# Mutating a minibinder against a pentapeptide repeat protein

The target is a pentapeptide repeat-containing protein from Chloroflexota, possibly a single domain of it. Its binding site is a surface of loops, faced by a helical minibinder of 75 residues.

Target sequence: MCYKIVNNYQTMNKEEKIVKLGKNYINDWIKKNPNKRFDLSNLSFEGVDFSGWRFSKSSFNNSKFINCDFSNSDLSEVSALGVDFTGSKFIKSALYRANLSRSICIDVNFENAWLYRCVFTNSKIINCNFHLAKIQKVRWPVGFRLD

Starting binder: GIAKLMRLLRKNGAKDEEMLNEFERLLEEWQAAKAAGNDEIADAVERKVFKYFREFRKQGFLNAEIEDEFFKLVP

Folding the sequences together gives this model.
């Protein structure tokens, strides 16, 4: 590996490094660090393909994932407090016990997602698709109603 | 119930009997803990149950009928 390529990697922002590392690195990291949480907090992603990635128990707190694809991903028990998911897809994702309190979910597709025990307390939910989602014991914002 | 879910999983290709037997044991423990009103044990077992169910999905053994049958077991 040439010196210039190594230096460019070291100057990449955290978002670029995470995308370059890919889902296999993160899956392996989580297996090797069972008592730790992968930290994706305070980051900003736009248009990123995270489909099939496994993030279970990770922290997304205060991050932005705008127009990102989490289809078929595992987000079980993720802490996503104050996250902006505007325009993102979670088709057939697992969000079991995920905490999305105070999140922004505008134009989000949750079709076929496992949302059992997912928490949306104080979240903004507008124009989201919950078709065929598993929504038992979801904690919805006050006054929110599914169509 | 549990017996139908286990039959559907095997029919749909799940063949790791150690994994299947442990999943079935966890499902039975989960229901017993709920029936006994032991919320702490039920919660801990539920997390293990979902970990196994997500693994079956990763391995390609779930379909809509299996998911529907599993989610009938949630309270």
């Amino acid at each position: 590996m040439c010196y210039k390529i190594v230096n460019n990697y070291q100057t990449m922002n955290k978002e670029e490094k995470i995308v370059k590392l890919g889902k296999n690195y993160i899956n392996d990291w989580i297996k090797k660090n069972p008592n730790k949480r992968f930290d994706l907090s305070n980051l900003s992603f736009e248009g990123v393909d995270f489909s099939g990635w496994r993030f279970s128990k990770s922290s997304f707190n205060n991050s932005k994932f705008i127009n990102c694809d989490f289809s078929n991903s595992d987000l079980s028990e993720v802490s996503a407090l104050g996250v902006d998911f505007t325009g993102s897809k979670f088709i057939k994702s697992a969000l079991y016990r995920a905490n999305l309190s105070r999140s922004i979910c505008i134009d989000v597709n949750f079709e076929n997602a496992w949302l059992y025990r997912c928490v949306f307390t104080n979240s903004k939910i507008i124009n989201c698709n919950f078709h065929l989602a598993k929504i038992q014991k979801v904690r919805w914002p006050v006054g929110f109603r599914l169509d | 119930g549990i017996a139908k879910l286990m039959r559907l999983l095997r029919k749909n290709g799940a063949k790791d009997e150690e994994m299947l037997n442990e999943f079935e044991r966890l499902l039975e423990e989960w229901q017993a803990a709920k029936a006994a009103g032991n919320d702490e044990i039920a919660d801990a077992v539920e997390r293990k149950v979902f970990k196994y169910f997500r693994e079956f999905r990763k391995q390609g053994f779930l379909n809509a009928e299996i998911e529907d049958e599993f989610f009938k077991l949630v309270p």

The target's loops present the aromatic residues Tyr96, Trp114 and Tyr116, the basic residues Arg54, Lys92, Arg97, Arg117 and Lys134, and the acids Asp74 and Glu77. The binder meets them mainly with its third and fourth helices.

Every structure and binding outcome here comes from computation rather than experiment. Each variant is made from, and compared with, the current lead, which at first is the starting binder. All mutations are in the binder.

1. E55Q/R57H changes two residues on helix 3. Glu55 forms a salt bridge with the target's Arg54, while Arg57 hydrogen-bonds to the backbone of Lys92 and lies against Trp114. With this variant, binding is expected to decrease relative to the current lead. His57 still reaches Trp114, but the salt bridge and the hydrogen bond are gone, and either loss could be responsible.

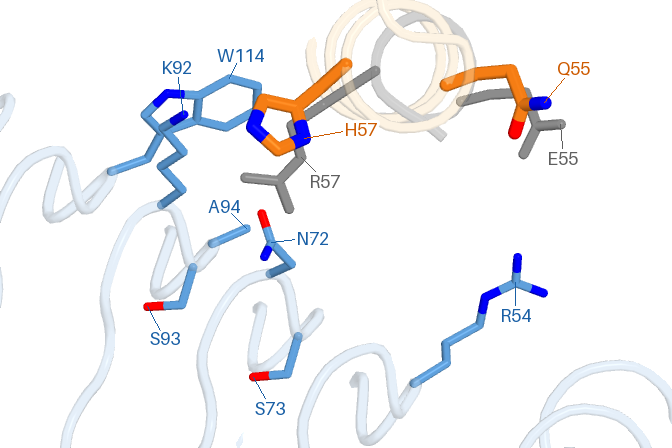
R57H and E55Q, with old side chains in gray, new ones in orange, and target residues including Arg54, Lys92 and Trp114 in blue. In every panel, a dashed line is a polar contact in that particular model; the description keeps to bonds found in a majority of the models.

2. E46L/F50I puts aliphatic side chains on neighboring turns of helix 3. Glu46 hydrogen-bonds to the target's Tyr96 and Tyr116 and forms salt bridges with Arg97 and Arg117, while Phe50 rests on the same tyrosines. Predicted affinity falls sharply. No reliable bound arrangement emerges, so there are no contacts to inspect, though leucine plainly cannot replace the polar chemistry of a carboxylate.

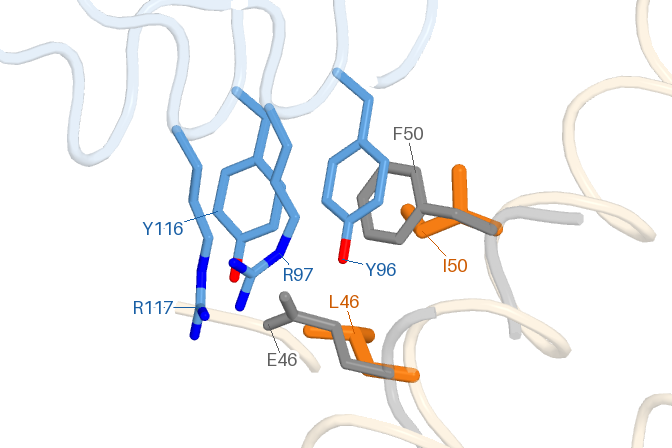
E46L and F50I beside the target's Tyr96, Arg97, Tyr116 and Arg117.

3. E46Y/E67L replaces that same glutamate along with Glu67 on helix 4, which touches and hydrogen-bonds to the target's Trp114. The prediction: a much worse binder. The complex is again too uncertain to read. A bulky, neutral tyrosine may suit the target's arginines poorly, but Leu67 could contribute too.

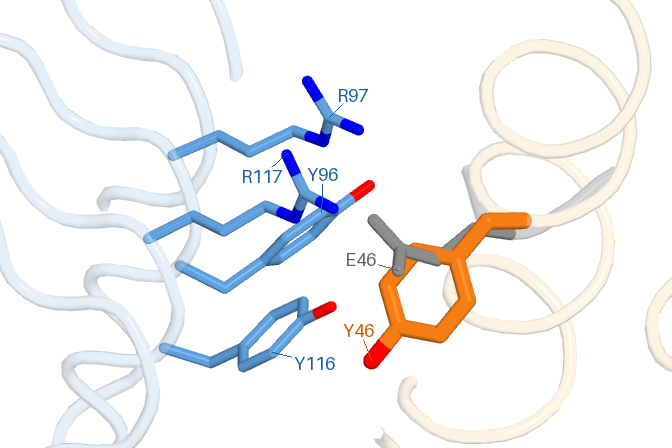
E46Y with the target's Tyr96, Arg97, Tyr116 and Arg117.

4. E46D/F50W shortens the acid and enlarges the ring that both lie against the target's Tyr96 and Tyr116. Carrying these mutations, the binder is predicted to bind far worse than the current lead. Asp46 keeps the hydrogen bonds and salt bridges but loses glutamate's packing. Trp50 extends to Trp114, which the binder's Arg54 no longer rests on. Charge alone may be insufficient at 46, or tryptophan may crowd its neighbors.

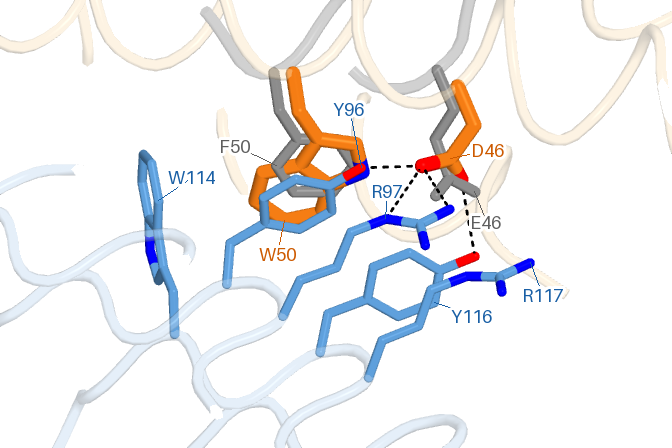
E46D and F50W among the target's Tyr96, Arg97, Trp114, Tyr116 and Arg117.

5. R57K/F71E alters Arg57, next to the target's Lys92 and Trp114, and Phe71, which nestles against Trp114, Tyr116 and Lys134. The pair greatly impairs modelled binding. Lys57 keeps the backbone hydrogen bond, and Glu71 finds polar partners in Lys134 and Gln136, but neither covers Trp114. The binder's Glu46 also loses Tyr116. The new polar contacts apparently cannot repay the lost packing on aromatic rings.

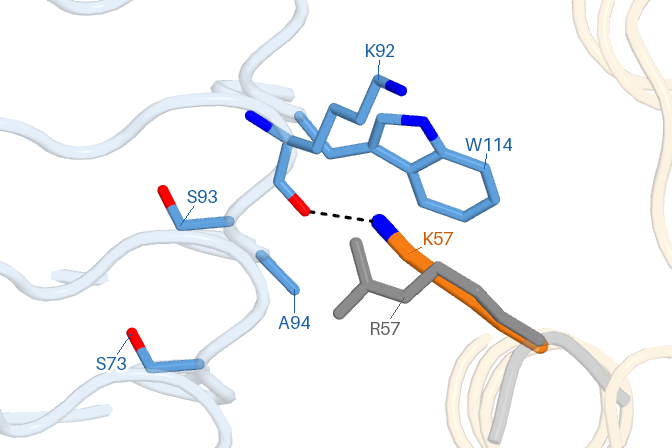
R57K near the target's Lys92, Ser93 and Trp114.

6. E46Q/R54M neutralizes both Glu46, partner of the target's Arg97 and Arg117, and the binder's Arg54, which pairs with Asp74, hydrogen-bonds to Ser76 and touches Trp114. In their presence, computed binding appears diminished. Met54 settles against Asp74, Ala94 and Trp114. Gln46 retains packing and hydrogen bonding but cannot form salt bridges, a plausible source of the decline.

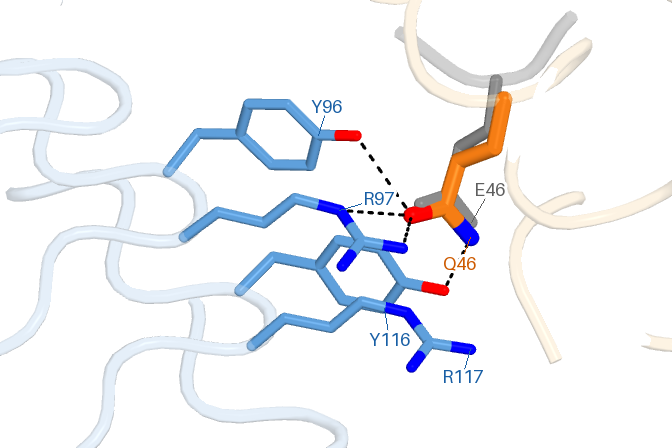
E46Q facing the target's Tyr96, Arg97, Tyr116 and Arg117.

7. E46A/R54L swaps the same two salt-bridging residues for nonpolar ones. Binding is expected to decrease steeply. Ala46 makes no lasting contact, and Leu54 touches only the target's Trp114. Losing the whole network around position 46 may explain why this costs more than the previous variant.

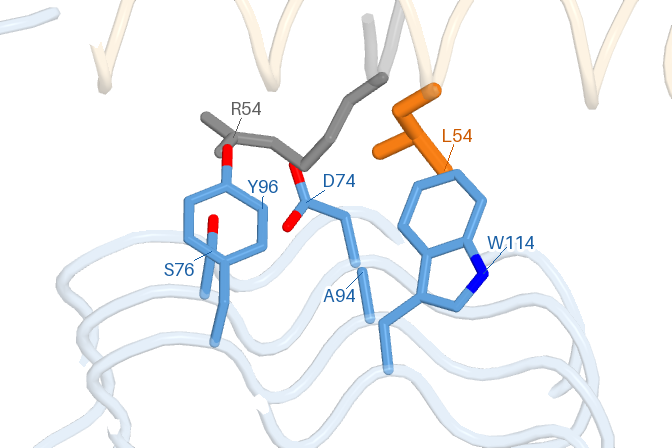
R54L beside the target's Asp74, Ser76, Ala94 and Trp114.

8. E46Q/F53Y again removes the charge facing the target's arginines, and adds a hydroxyl to Phe53, which leans on Trp114. Predicted affinity falls far below that of the current lead. The binder cannot be placed with confidence. Since E46Q does less harm alongside R54M, either Tyr53 adds a penalty or Met54 offers some compensation.

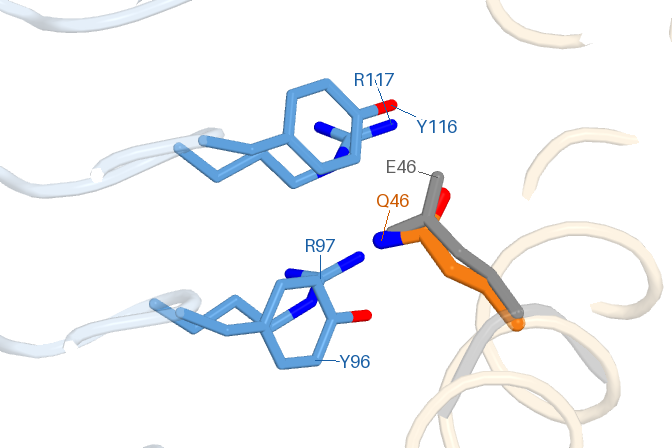
E46Q, with the variant laid onto the earlier design's pose, near the target's Tyr96, Arg97, Tyr116 and Arg117.

9. F53I/K58M changes Phe53, on the target's Trp114, and Lys58, which touches the target's Arg54 and sits near the like charges of that residue and Lys31. The prediction: a better binder. Ile53 keeps the Trp114 contact, and Met58 lies against the target's Gly52 and Arg54. Relief of charge repulsion is a likely reason, although the two mutations are not tested separately. This variant becomes the current lead.

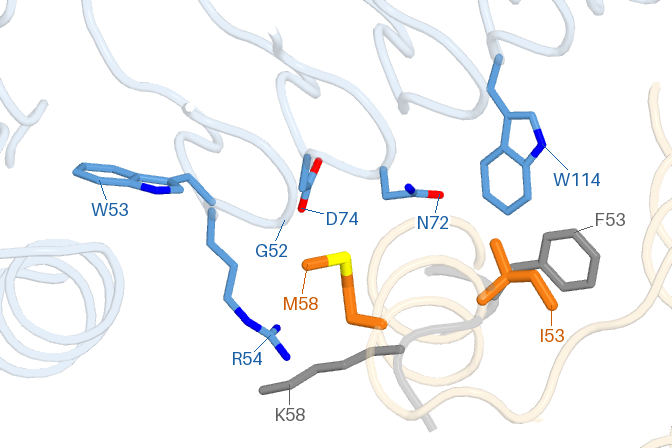
K58M and F53I with the target's Gly52, Arg54 and Trp114.

10. Q31A/R54A trims Gln31, on helix 2 with no stable target contact, and the binder's Arg54, which now engages Asp74, Ser76, Ala94 and Trp114. Carrying both alanines, the binder is predicted to bind better than the current lead. Ala54 only grazes the target, but the binder's Met58 gains Ser73 and Asp74, and its Arg47 gains Tyr96. Perhaps removing a bulky side chain lets the helix settle enough to outweigh the lost salt bridge. Both mutations are carried forward.

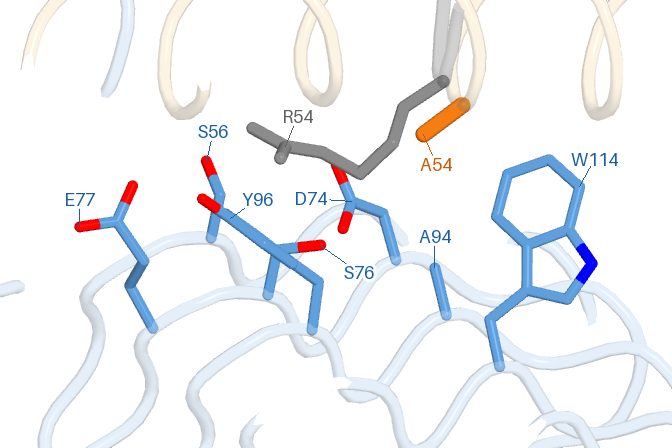
R54A opposite the target's Asp74, Ser76, Ala94 and Trp114.

11. E46N/R47M replaces Glu46, in the target's tyrosine and arginine cluster, and Arg47, which pairs with Glu77 and touches Tyr96 and the like-charged Arg97. This combination severely impairs predicted binding. Met47 stays against Arg97 without the Glu77 salt bridge, and the short, neutral Asn46 scarcely reaches the cluster. Any relief of repulsion seems too small to cover these losses.

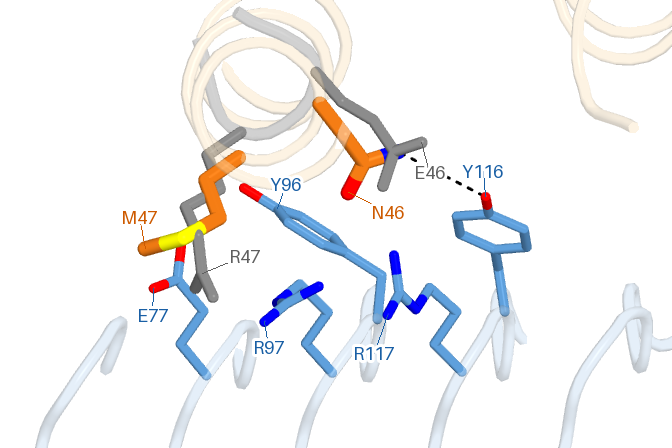
E46N and R47M near the target's Glu77, Tyr96, Arg97, Tyr116 and Arg117.

12. W30Y/D68N changes Trp30, which has no persistent target contact, and Asp68, which just brushes the target's Lys134 in the current lead. With these in place, modelled binding appears diminished. Neither new residue holds on to the target, and elsewhere the binder's Glu46 loses Tyr116 and its Glu67 loses the hydrogen bond to Trp114. Weaker attraction to Lys134, or a shift in the binder's own packing, could be the cause.

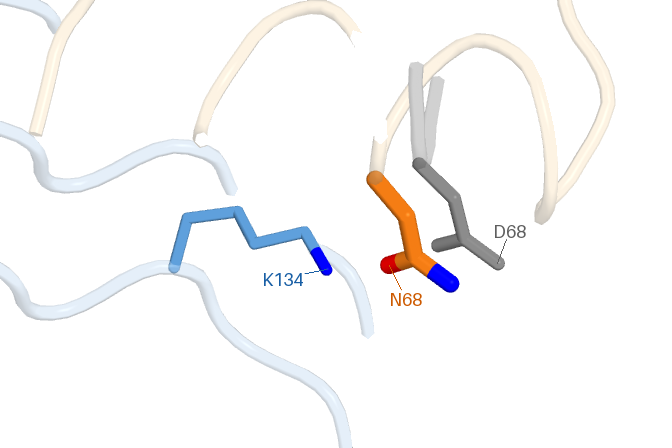
D68N and the target's Lys134.

13. E67V/V74M mutates Glu67, hydrogen-bonded to the target's Trp114, and Val74, which sits on Tyr116 from the binder's tail. Binding is expected to decrease relative to the current lead. Both new residues touch the same rings, but the hydrogen bond is lost and the binder's Glu46 parts from Tyr116. The longer methionine may disturb the fit around that tyrosine.

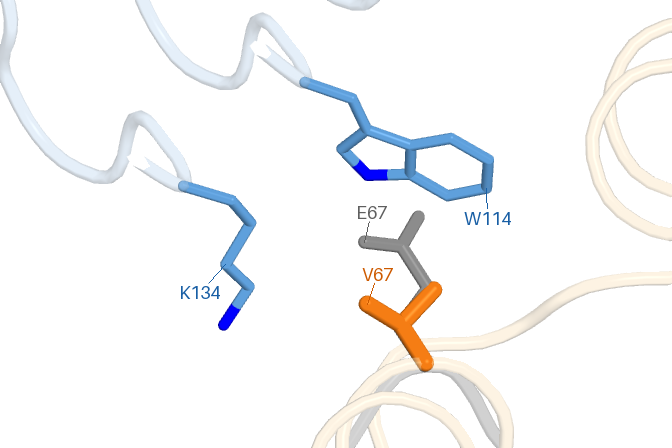
E67V beside the target's Trp114 and Lys134.

14. E67W/P75S puts a large ring in place of Glu67, next to the target's Trp114, and replaces the terminal Pro75, which has a backbone hydrogen bond with Gln136. Predicted affinity falls substantially. Trp67 contacts Trp114, while Ser75 hardly meets Gln136. Contacts also slip at the binder's Arg47, Arg57 and Met58, suggesting that added bulk or a looser tail shifts the wider interface.

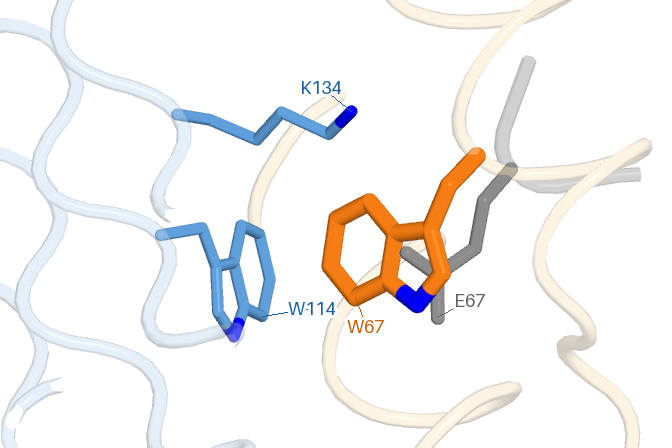
E67W with the target's Trp114 and Lys134.

15. I53F/R57S restores phenylalanine where Ile53 meets the target's Trp114, and shortens Arg57, which now hydrogen-bonds to the backbone of Lys92, Ser93 and Asn112. The prediction: a worse binder. Both new residues touch Trp114, but serine makes none of those backbone bonds. That loss probably matters, though the return of Phe53 may share the blame.

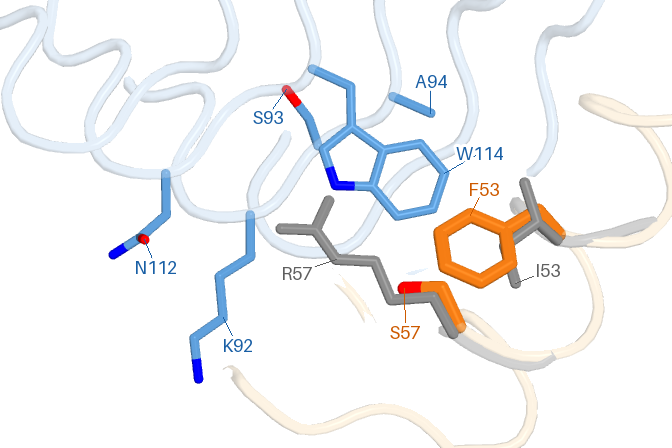
R57S and I53F near the target's Lys92, Ser93, Asn112 and Trp114.

16. A54I/E67V enlarges Ala54, which skims the target's Asp74, Ala94 and Trp114, and again replaces Glu67, the hydrogen-bond partner of Trp114. Carrying this pair, the binder is predicted to bind better than the current lead. Ile54 fits against the residues that alanine only skims, and Val67 stays on Trp114. Because E67V also appears in a losing variant, fuller packing at 54 is the likelier explanation, though it is not isolated. Both mutations are kept.

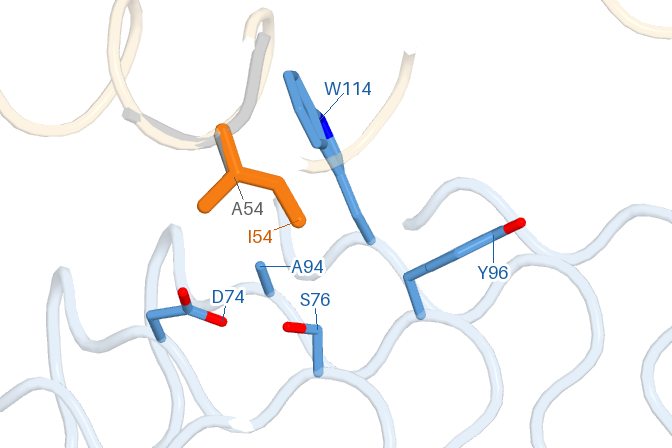
A54I against the target's Asp74, Ala94 and Trp114.

This last variant is the best overall. It differs from the start by Q31A/F53I/R54I/K58M/E67V and is predicted to bind far better, with a confidently modelled interface.

Final binder: GIAKLMRLLRKNGAKDEEMLNEFERLLEEWAAAKAAGNDEIADAVERKVFKYIIEFRMQGFLNAEIVDEFFKLVP

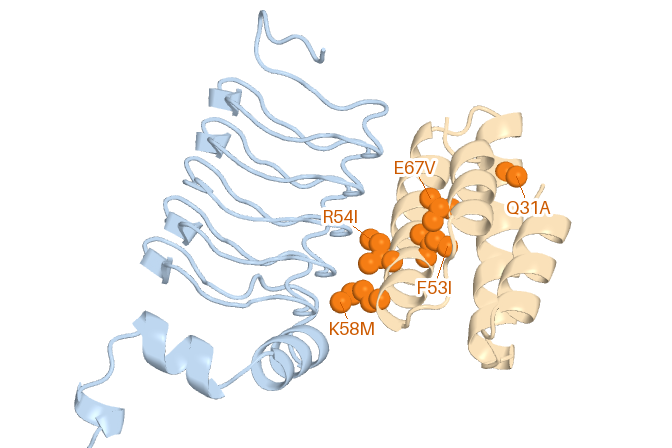
The final complex, with the target in pale blue, the binder in pale orange and side chains that differ from the start as orange spheres.

Since the mutations all come in pairs, lessons about single positions are inferences. The predictions most consistently favor glutamate at binder position 46, with the charge to pair with the target's Arg97 and Arg117 and the length to lie against Tyr96 and Tyr116. Every variant that replaces it fares worse, even with aspartate or glutamine. Around it, the best design keeps Phe50 on the tyrosines, Asp43 paired with Arg97 and Arg47 paired with Glu77.

Around the target's Trp114, the predictions favor nonpolar cover from the binder's Ile53, Ile54, Leu62, Val67 and Phe71, with Arg57 reaching the nearby target backbone. They also favor neutral methionine at 58 beside the target's Arg54, and keeping the acids at 55 and 68 opposite that arginine and Lys134. The changes to avoid, judging by the losing pairs, are larger rings at 50 or 67, a charge at 71, a shorter side chain at 57 and anything that pulls Glu46 away from the target's Tyr116.